Biochemist: The target is the bacterial transcriptional repressor protein KorC: MNNVIRTETLRPFSDGWTPPTGEEIKAVLSLVEERSGNKFTGVDASKYIGLPSETGRGKGSRTFRRWCKEGGIPYAAWALLCYKAGFGVIWESDEQRGEN

The starting minibinder is: GKERPISVKAVAVVGDDKRELWFFVNIGGKPFQMRVRLKSPDVSEEELIRKVRKRYEERLARKLKGYSDEQREEVLKLMEEEAKEILKLLKELQ

Co-folded model of the target and the binder:
Amino acid sequence: MNNVIRTETLRPFSDGWTPPTGEEIKAVLSLVEERSGNKFTGVDASKYIGLPSETGRGKGSRTFRRWCKEGGIPYAAWALLCYKAGFGVIWESDEQRGEN
Amino acid sequence: GKERPISVKAVAVVGDDKRELWFFVNIGGKPFQMRVRLKSPDVSEEELIRKVRKRYEERLARKLKGYSDEQREEVLKLMEEEAKEILKLLKELQ
Repeated sequence: MNNVIRTETLRPFSDGWTPPTGEEIKAVLSLVEERSGNKFTGVDASKYIGLPSETGRGKGSRTFRRWCKEGGIPYAAWALLCYKAGFGVIWESDEQRGEN
Repeated sequence: GKERPISVKAVAVVGDDKRELWFFVNIGGKPFQMRVRLKSPDVSEEELIRKVRKRYEERLARKLKGYSDEQREEVLKLMEEEAKEILKLLKELQ
């Protein structure tokens, strides 16, 4: 279900942040793809957030794949992905972030 | 890369303190976005479409001045279609 993201995933860490589910992470990757018009894979996401890539078949970050399957992405990695997807700077209050 | 002249995707951002629809628009590789706040999940489709049209005119239309009337109308049509689909999903989640 790629079309729902909970508001508690899109707020500052100290303001009751709840980590996203794997499905919410996948939804954000899909939005990055839609926003750019180009594919944005888990490999691309791993590079963007600074995770090292593993070599060999099935390349990309095993850690990132685990987050997509089980959740548990760290706040900073999630915030970077949300920013790239167009949600703005979730670590700031709505007042400072600006709204459309 | 793959080019899509116009695409629109709606996402519901839902929690205890707010309920919003976010529209992610891409026209020839350029991204735009718009939000519509919903006070209640019980909003009718007709009322939702009215809100989407109103918000489009207030916020997005001026950003799209460089595009043809046909392009702008297609964006709005796709936004309305996405809004109908996401409303259906939100009612299923109640």

Structural biologist: All structures and effects here come from computational prediction, with no binding measurements behind them.

Biochemist: What happens with G1V at the binder's N-terminus and A10K in its first strand?

Structural biologist: The pair is predicted to diminish binding. Position 1 has no lasting target contact in either form, and lysine, like alanine, only grazes the target's N3. Binder I86 loses its contact with N3, but little here explains the decline.

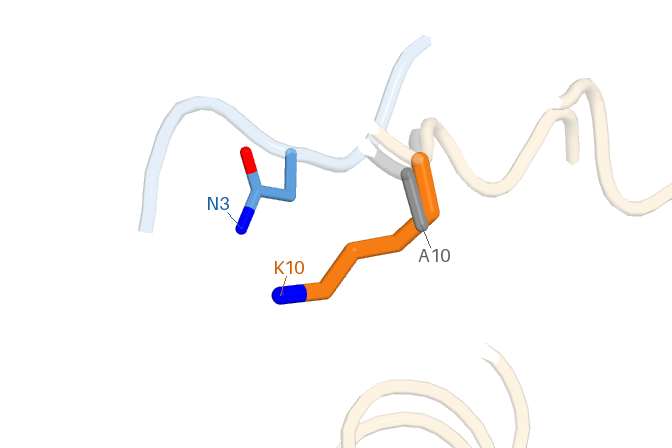
Binder replacement A10K near target N3, with the old side chain gray, the new one orange and target residues blue. Each close-up shows one of several predicted models, with close polar atoms joined by dashes; the discussion ignores those that don't recur across predictions.

Biochemist: And R35E in the binder's third strand, with K63I in its first helix?

Structural biologist: The calculation disfavors this variant. Binder R35 lies against target E99, whereas glutamate makes no stable contact, possibly because like charges repel. K63I also removes a faint contact with target N100, so either replacement could be responsible.

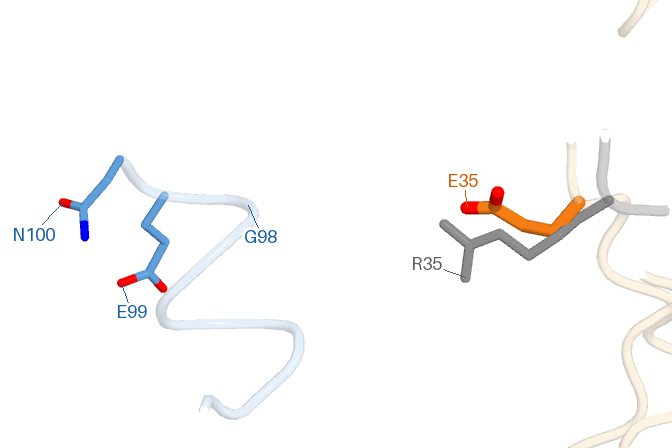
Binder replacement R35E with target G98, E99 and N100.

Biochemist: What about G15H and K18R, in the loop after the first strand?

Structural biologist: They are predicted to diminish binding sharply. Histidine rests against target T7, which glycine only brushes, but arginine loses lysine's contact with T7 and its salt bridge to target D94. Keeping the charge does not keep the interaction, and losing glycine's flexibility may also strain the loop.

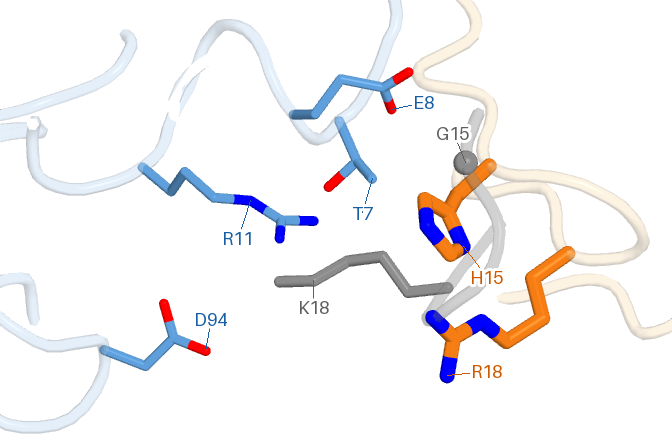
Binder replacements G15H and K18R with target T7, E8, R11 and D94.

Biochemist: How do A12W and V14T fare in the first strand?

Structural biologist: They are disfavored. Both positions keep their backbone hydrogen bonds, 12 with target N3 and I5, and 14 with I5 and T7. Tryptophan adds contact with target V4, and binder D16 gains a salt bridge to target R11. However, D16 also approaches the like-charged target E8, while binder K18 leaves T7 and binder Q33 loses its hydrogen bond to target R35.

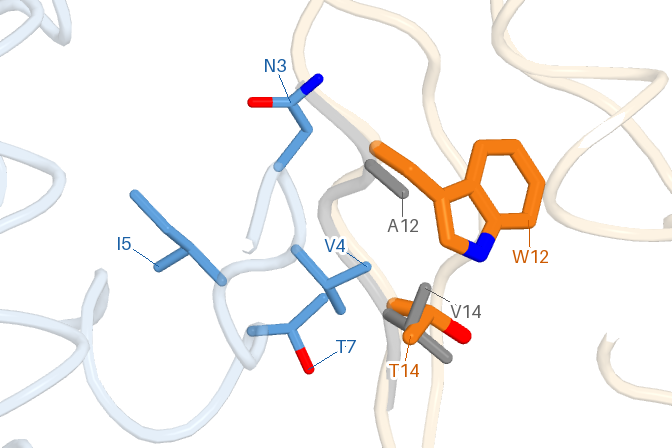
Binder replacements A12W and V14T with target N3, V4, I5 and T7.

Biochemist: What follows from D16E in the loop and F24V in the second strand?

Structural biologist: This variant is predicted to boost binding and becomes the parent sequence. Phenylalanine sits against target L31, G86 and F87, while valine meets the target helix at E34 and R35, and binder V13 now reaches F87. The smaller side chain may let the sheet settle differently. E16 makes no lasting contact, though its contribution cannot be separated.

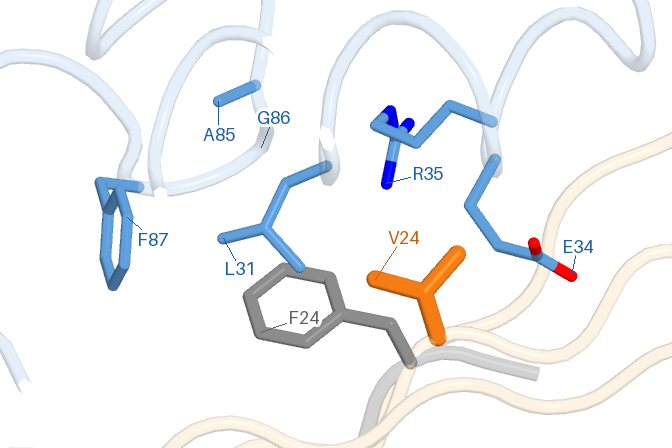
Binder replacement F24V with target L31, E34, R35, A85, G86 and F87.

Biochemist: On that parent sequence, what does V14T do alongside P31G in the third strand?

Structural biologist: The calculation disfavors the combination. Threonine keeps the backbone pairing but loses valine's contact with target V4, perhaps because a hydroxyl suits that nonpolar neighbor less than a methyl. Glycine trades proline's packing against target R35 for a backbone hydrogen bond, and may loosen the strand.

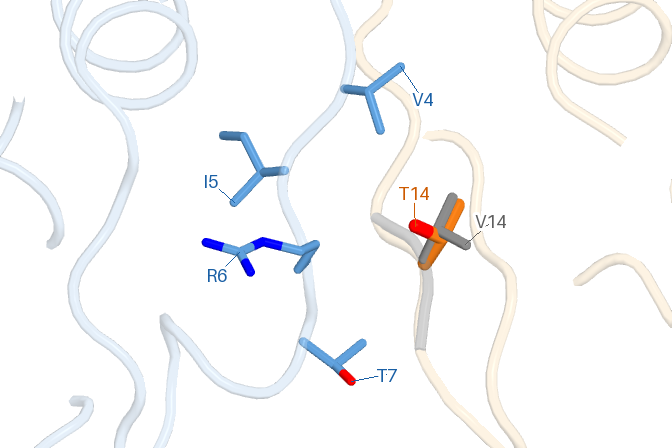
Binder replacement V14T with target V4, I5, R6 and T7.

Biochemist: Suppose the first and second strands take S7N and N26H?

Structural biologist: Predicted binding diminishes. Serine's hydrogen bond to target E34 dwindles to a glancing contact. Histidine lies against target G37, giving up asparagine's hydrogen bonds to the backbone of E34 and R35. The original polar groups probably fit the end of this target helix more precisely.

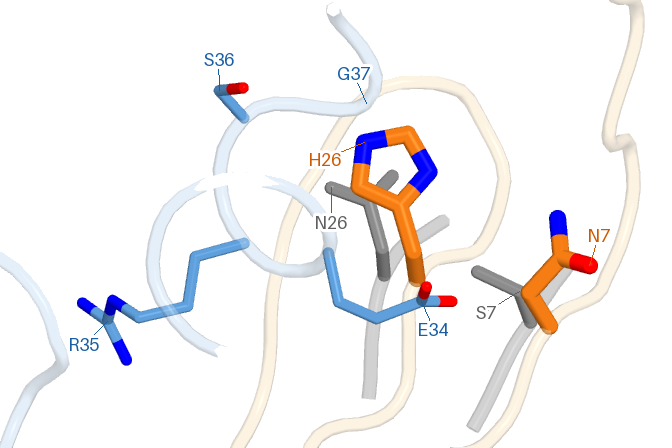
Binder replacements S7N and N26H with target E34, R35, S36 and G37.

Biochemist: What is the effect of V13A with P31R?

Structural biologist: It is strongly disfavored. Valine fits against target T7, L10 and F87, a largely hydrophobic patch that alanine scarcely reaches. The new arginine still touches target R35 but brings like charges together, and hydrogen bonds from binder S7, N26 and Q33 disappear. Both lost packing and repulsion are plausible causes.

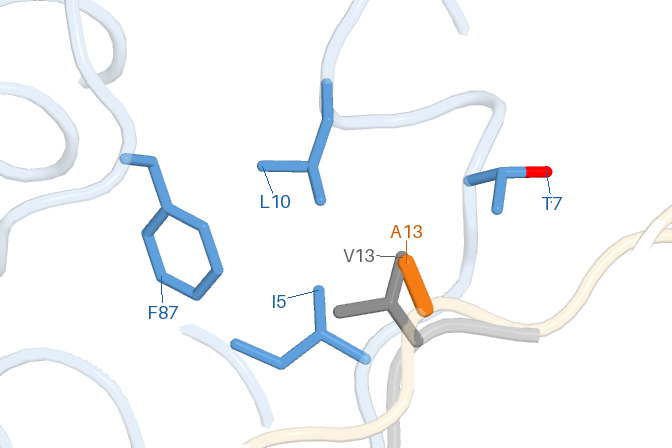
Binder replacement V13A with target I5, T7, L10 and F87.

Biochemist: And R35E together with L89Q, in the binder's second helix?

Structural biologist: Predicted binding is essentially unchanged, so the parent sequence stays. Glutamate loses arginine's salt bridge to target E99, while glutamine exchanges leucine's contact with target M1 for a hydrogen bond to N3. The effects may cancel, or both may be minor.

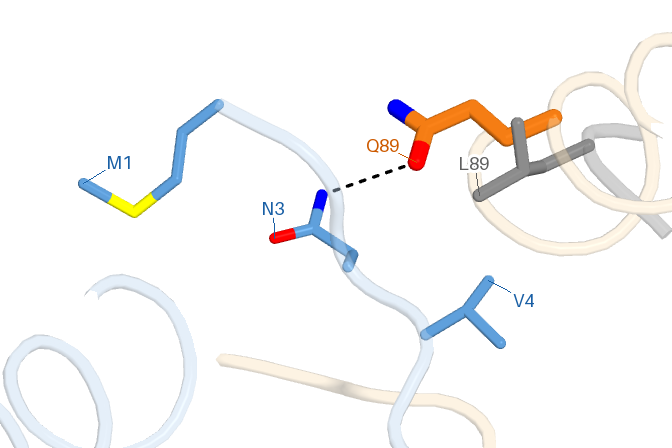
Binder replacement L89Q with target M1, N3 and V4.

Biochemist: How about S7V and V11N, both in the first strand?

Structural biologist: The calculation heavily disfavors them. Valine at 7 cannot make serine's hydrogen bond to target E34. Asparagine at 11 retains contact with target N3 and L31 and adds hydrogen bonds to N3 and E34, but these may not repay the cost of placing an amide against leucine.

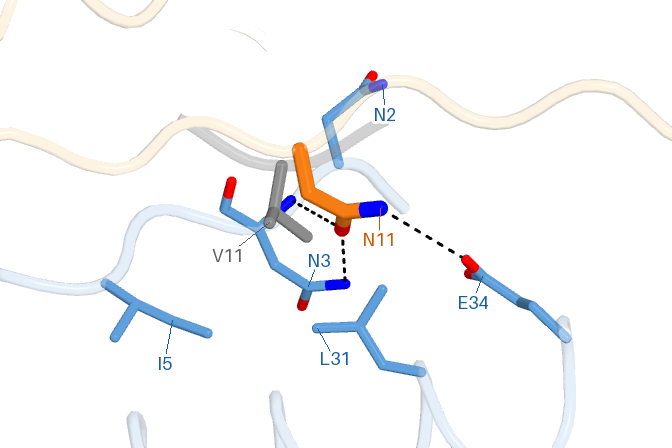
Binder replacement V11N with target N2, N3, I5, L31 and E34.

Biochemist: What comes of K9P and V14A, in that same strand?

Structural biologist: They are predicted to diminish binding greatly, and the binder cannot be placed reliably. In the parent sequence, K9 hydrogen-bonds to target N3 and lies along S30, L31 and E34, while V14 touches target V4. Proline may distort the strand and alanine offers less surface, but the new contacts are unknown.

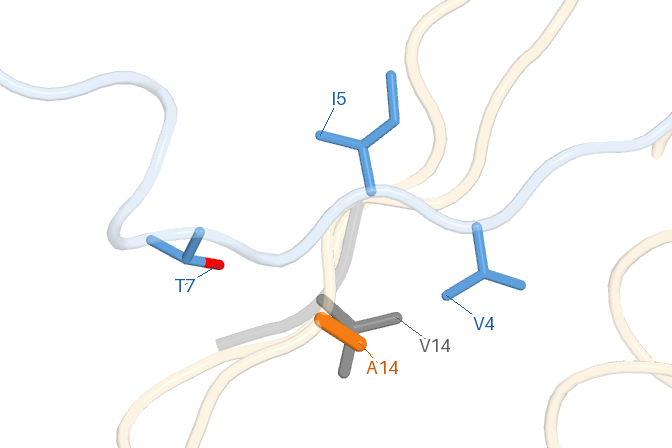
Binder replacement V14A with target V4, I5 and T7.

Biochemist: What if glutamine goes in twice, as K9Q and P31Q?

Structural biologist: That is strongly disfavored. Q9 hydrogen-bonds to target S30 but loses N3 and L31, suggesting that lysine's long, charged side chain spans this site better. Q31 still touches target R35, yet binder N26 and Q33 lose hydrogen bonds to the target backbone, so either replacement may contribute.

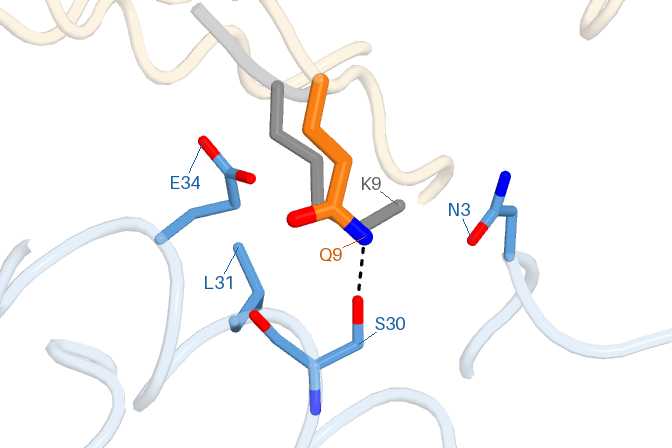
Binder replacement K9Q with target N3, S30, L31 and E34.

Biochemist: And V14P, with R59G in the first helix?

Structural biologist: The variant is predicted to diminish binding. Proline touches target V4 and R6 and keeps the backbone bond to T7, but lacks the amide hydrogen for pairing with I5. Neighboring binder V13 loses target L10 and F87. R59G removes only a marginal contact with target N100, though glycine could weaken the helix.

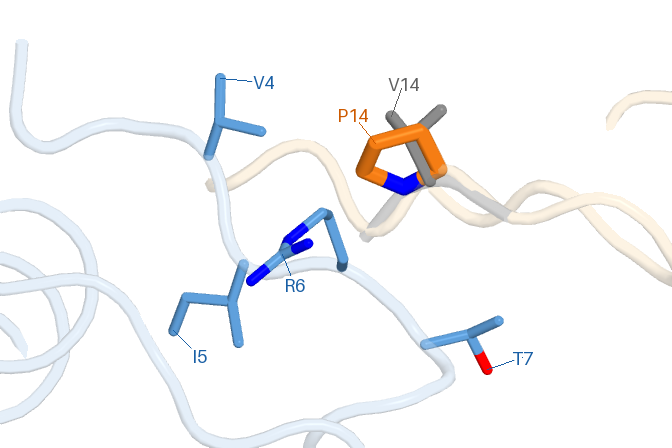
Binder replacement V14P with target V4, I5, R6 and T7.

Biochemist: How does the first strand respond to A10Q and V11D?

Structural biologist: Predicted binding diminishes steeply, leaving no trustworthy arrangement of the complex. In the parent sequence, A10 merely skims target N3, while V11 nestles against N3 and L31. Aspartate there would put a negative charge beside leucine and near target E34, a likely but unproven cause.

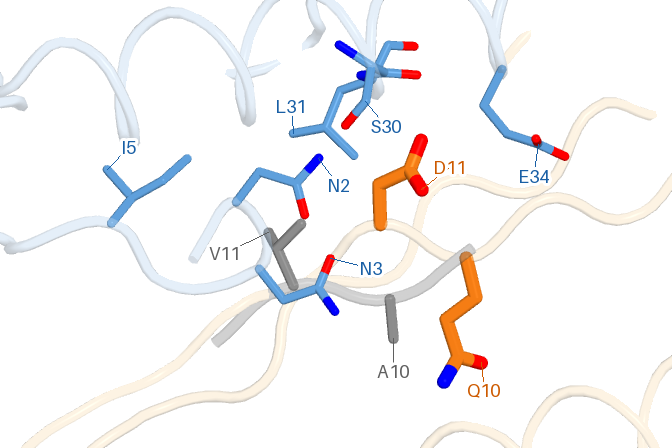
Binder replacements A10Q and V11D, overlaid on the parent sequence's pose, with target N3, I5, L31 and E34.

Biochemist: What about V13I, with W22F in the second strand?

Structural biologist: The calculation favors this variant, which becomes the parent sequence. Isoleucine keeps valine's contacts with target T7, L10 and F87 while adding a carbon. Tryptophan contacts F87, whereas phenylalanine also reaches target L31 and G86, which binder F24 touches in the starting design. Together they seem to fill this hydrophobic patch more snugly.

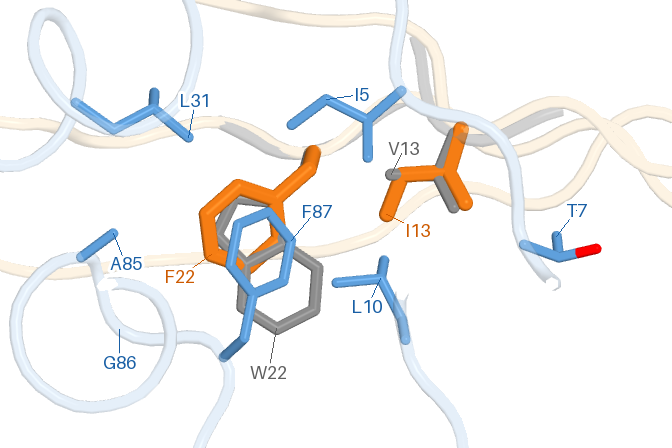
Binder replacements V13I and W22F with target T7, L10, L31, G86 and F87.

Biochemist: From there, what do V14A and the loop replacement G28R do?

Structural biologist: They are disfavored. Alanine preserves the backbone pairing but loses target V4, which binder A12 now touches instead. Position 28 has no persistent target contact with either side chain, so any cost there might come from the loop's shape.

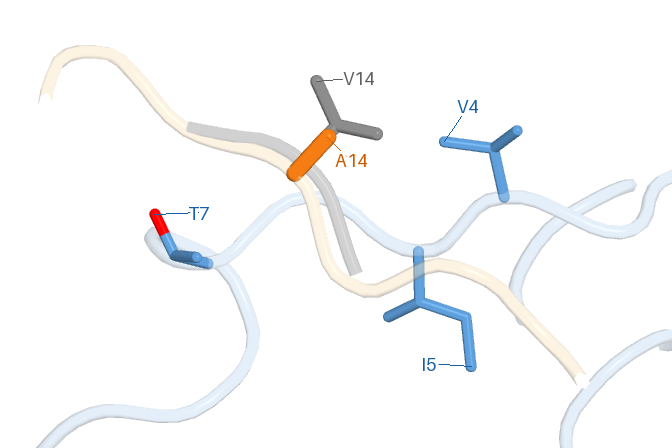
Binder replacement V14A with target V4, I5 and T7.

Biochemist: And D17G in a loop, with K54E in the first helix?

Structural biologist: The calculation is indifferent to them, and neither is kept. Neither position engages the target before or after. Binder E16 gains a salt bridge to target R11, without evident benefit.

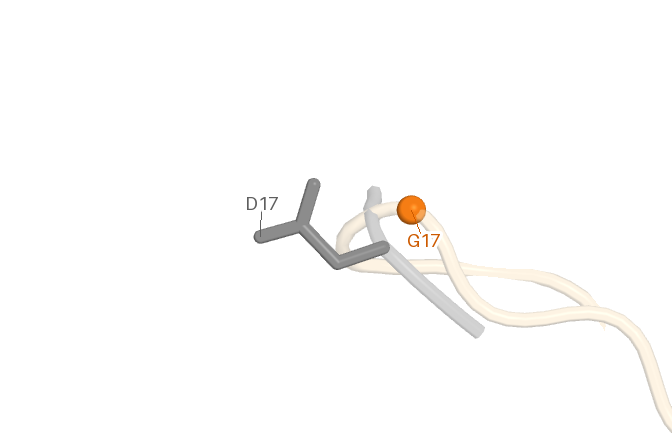
Binder replacement D17G, with no target residue near enough to draw.

Biochemist: What is the result of V14N with F22I?

Structural biologist: The pair is predicted to diminish binding. Asparagine holds the backbone pairing but loses target V4. Isoleucine keeps target F87 but misses L31 and G86, which the aromatic ring reaches. Both probably thin the hydrophobic contact.

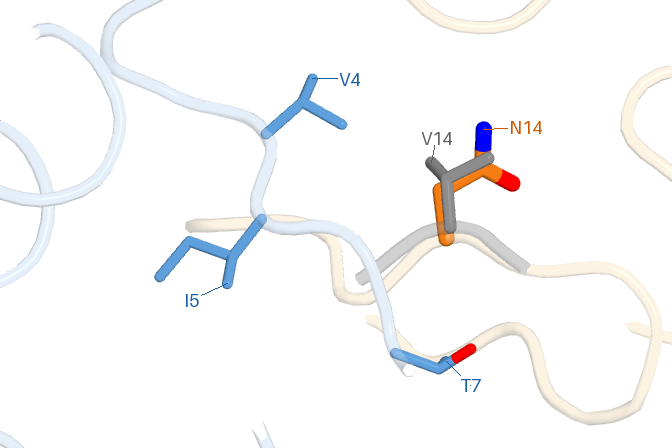
Binder replacement V14N with target V4, I5 and T7.

Biochemist: Which design is best overall?

Structural biologist: The one carrying V13I, D16E, W22F and F24V, which is strongly favored over the start and has a confidently predicted interface: GKERPISVKAVAIVGEDKRELFFVVNIGGKPFQMRVRLKSPDVSEEELIRKVRKRYEERLARKLKGYSDEQREEVLKLMEEEAKEILKLLKELQ

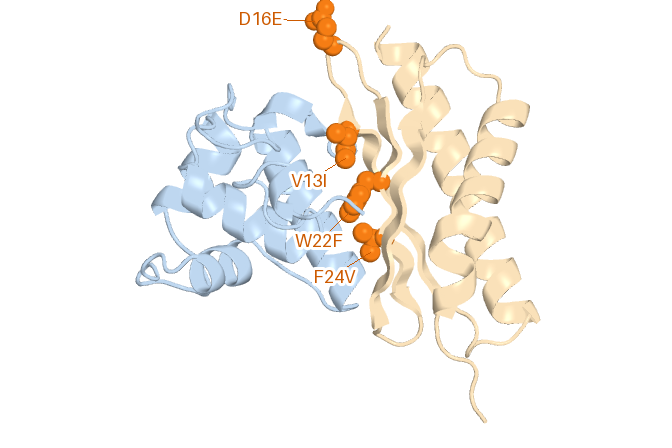
The final complex, with the target pale blue, the binder pale orange and side chains that differ from the start as orange spheres.

Biochemist: So what does KorC want from a binder?

Structural biologist: The predictions favor a strand whose backbone, at binder positions 12 and 14, pairs with target N3, I5 and T7. Beside it, binder V11, I13, F22 and V24 cover a hydrophobic surface around target L10, L31 and F87, with an aromatic ring at 22 and a compact side chain at 24. Valine suits 14, next to target V4. Around that core, the favored designs keep binder S7, K9, N26 and Q33 for hydrogen bonds to target N3, E34, R35 and G86, and P31 against target R35.

The predictions argue against proline in the pairing strand, polar residues at 11 or 14, alanine at 13 or 14, positive charge beside target R35, and changing G15 and K18 together. Because replacements come in pairs, these individual preferences remain inferences.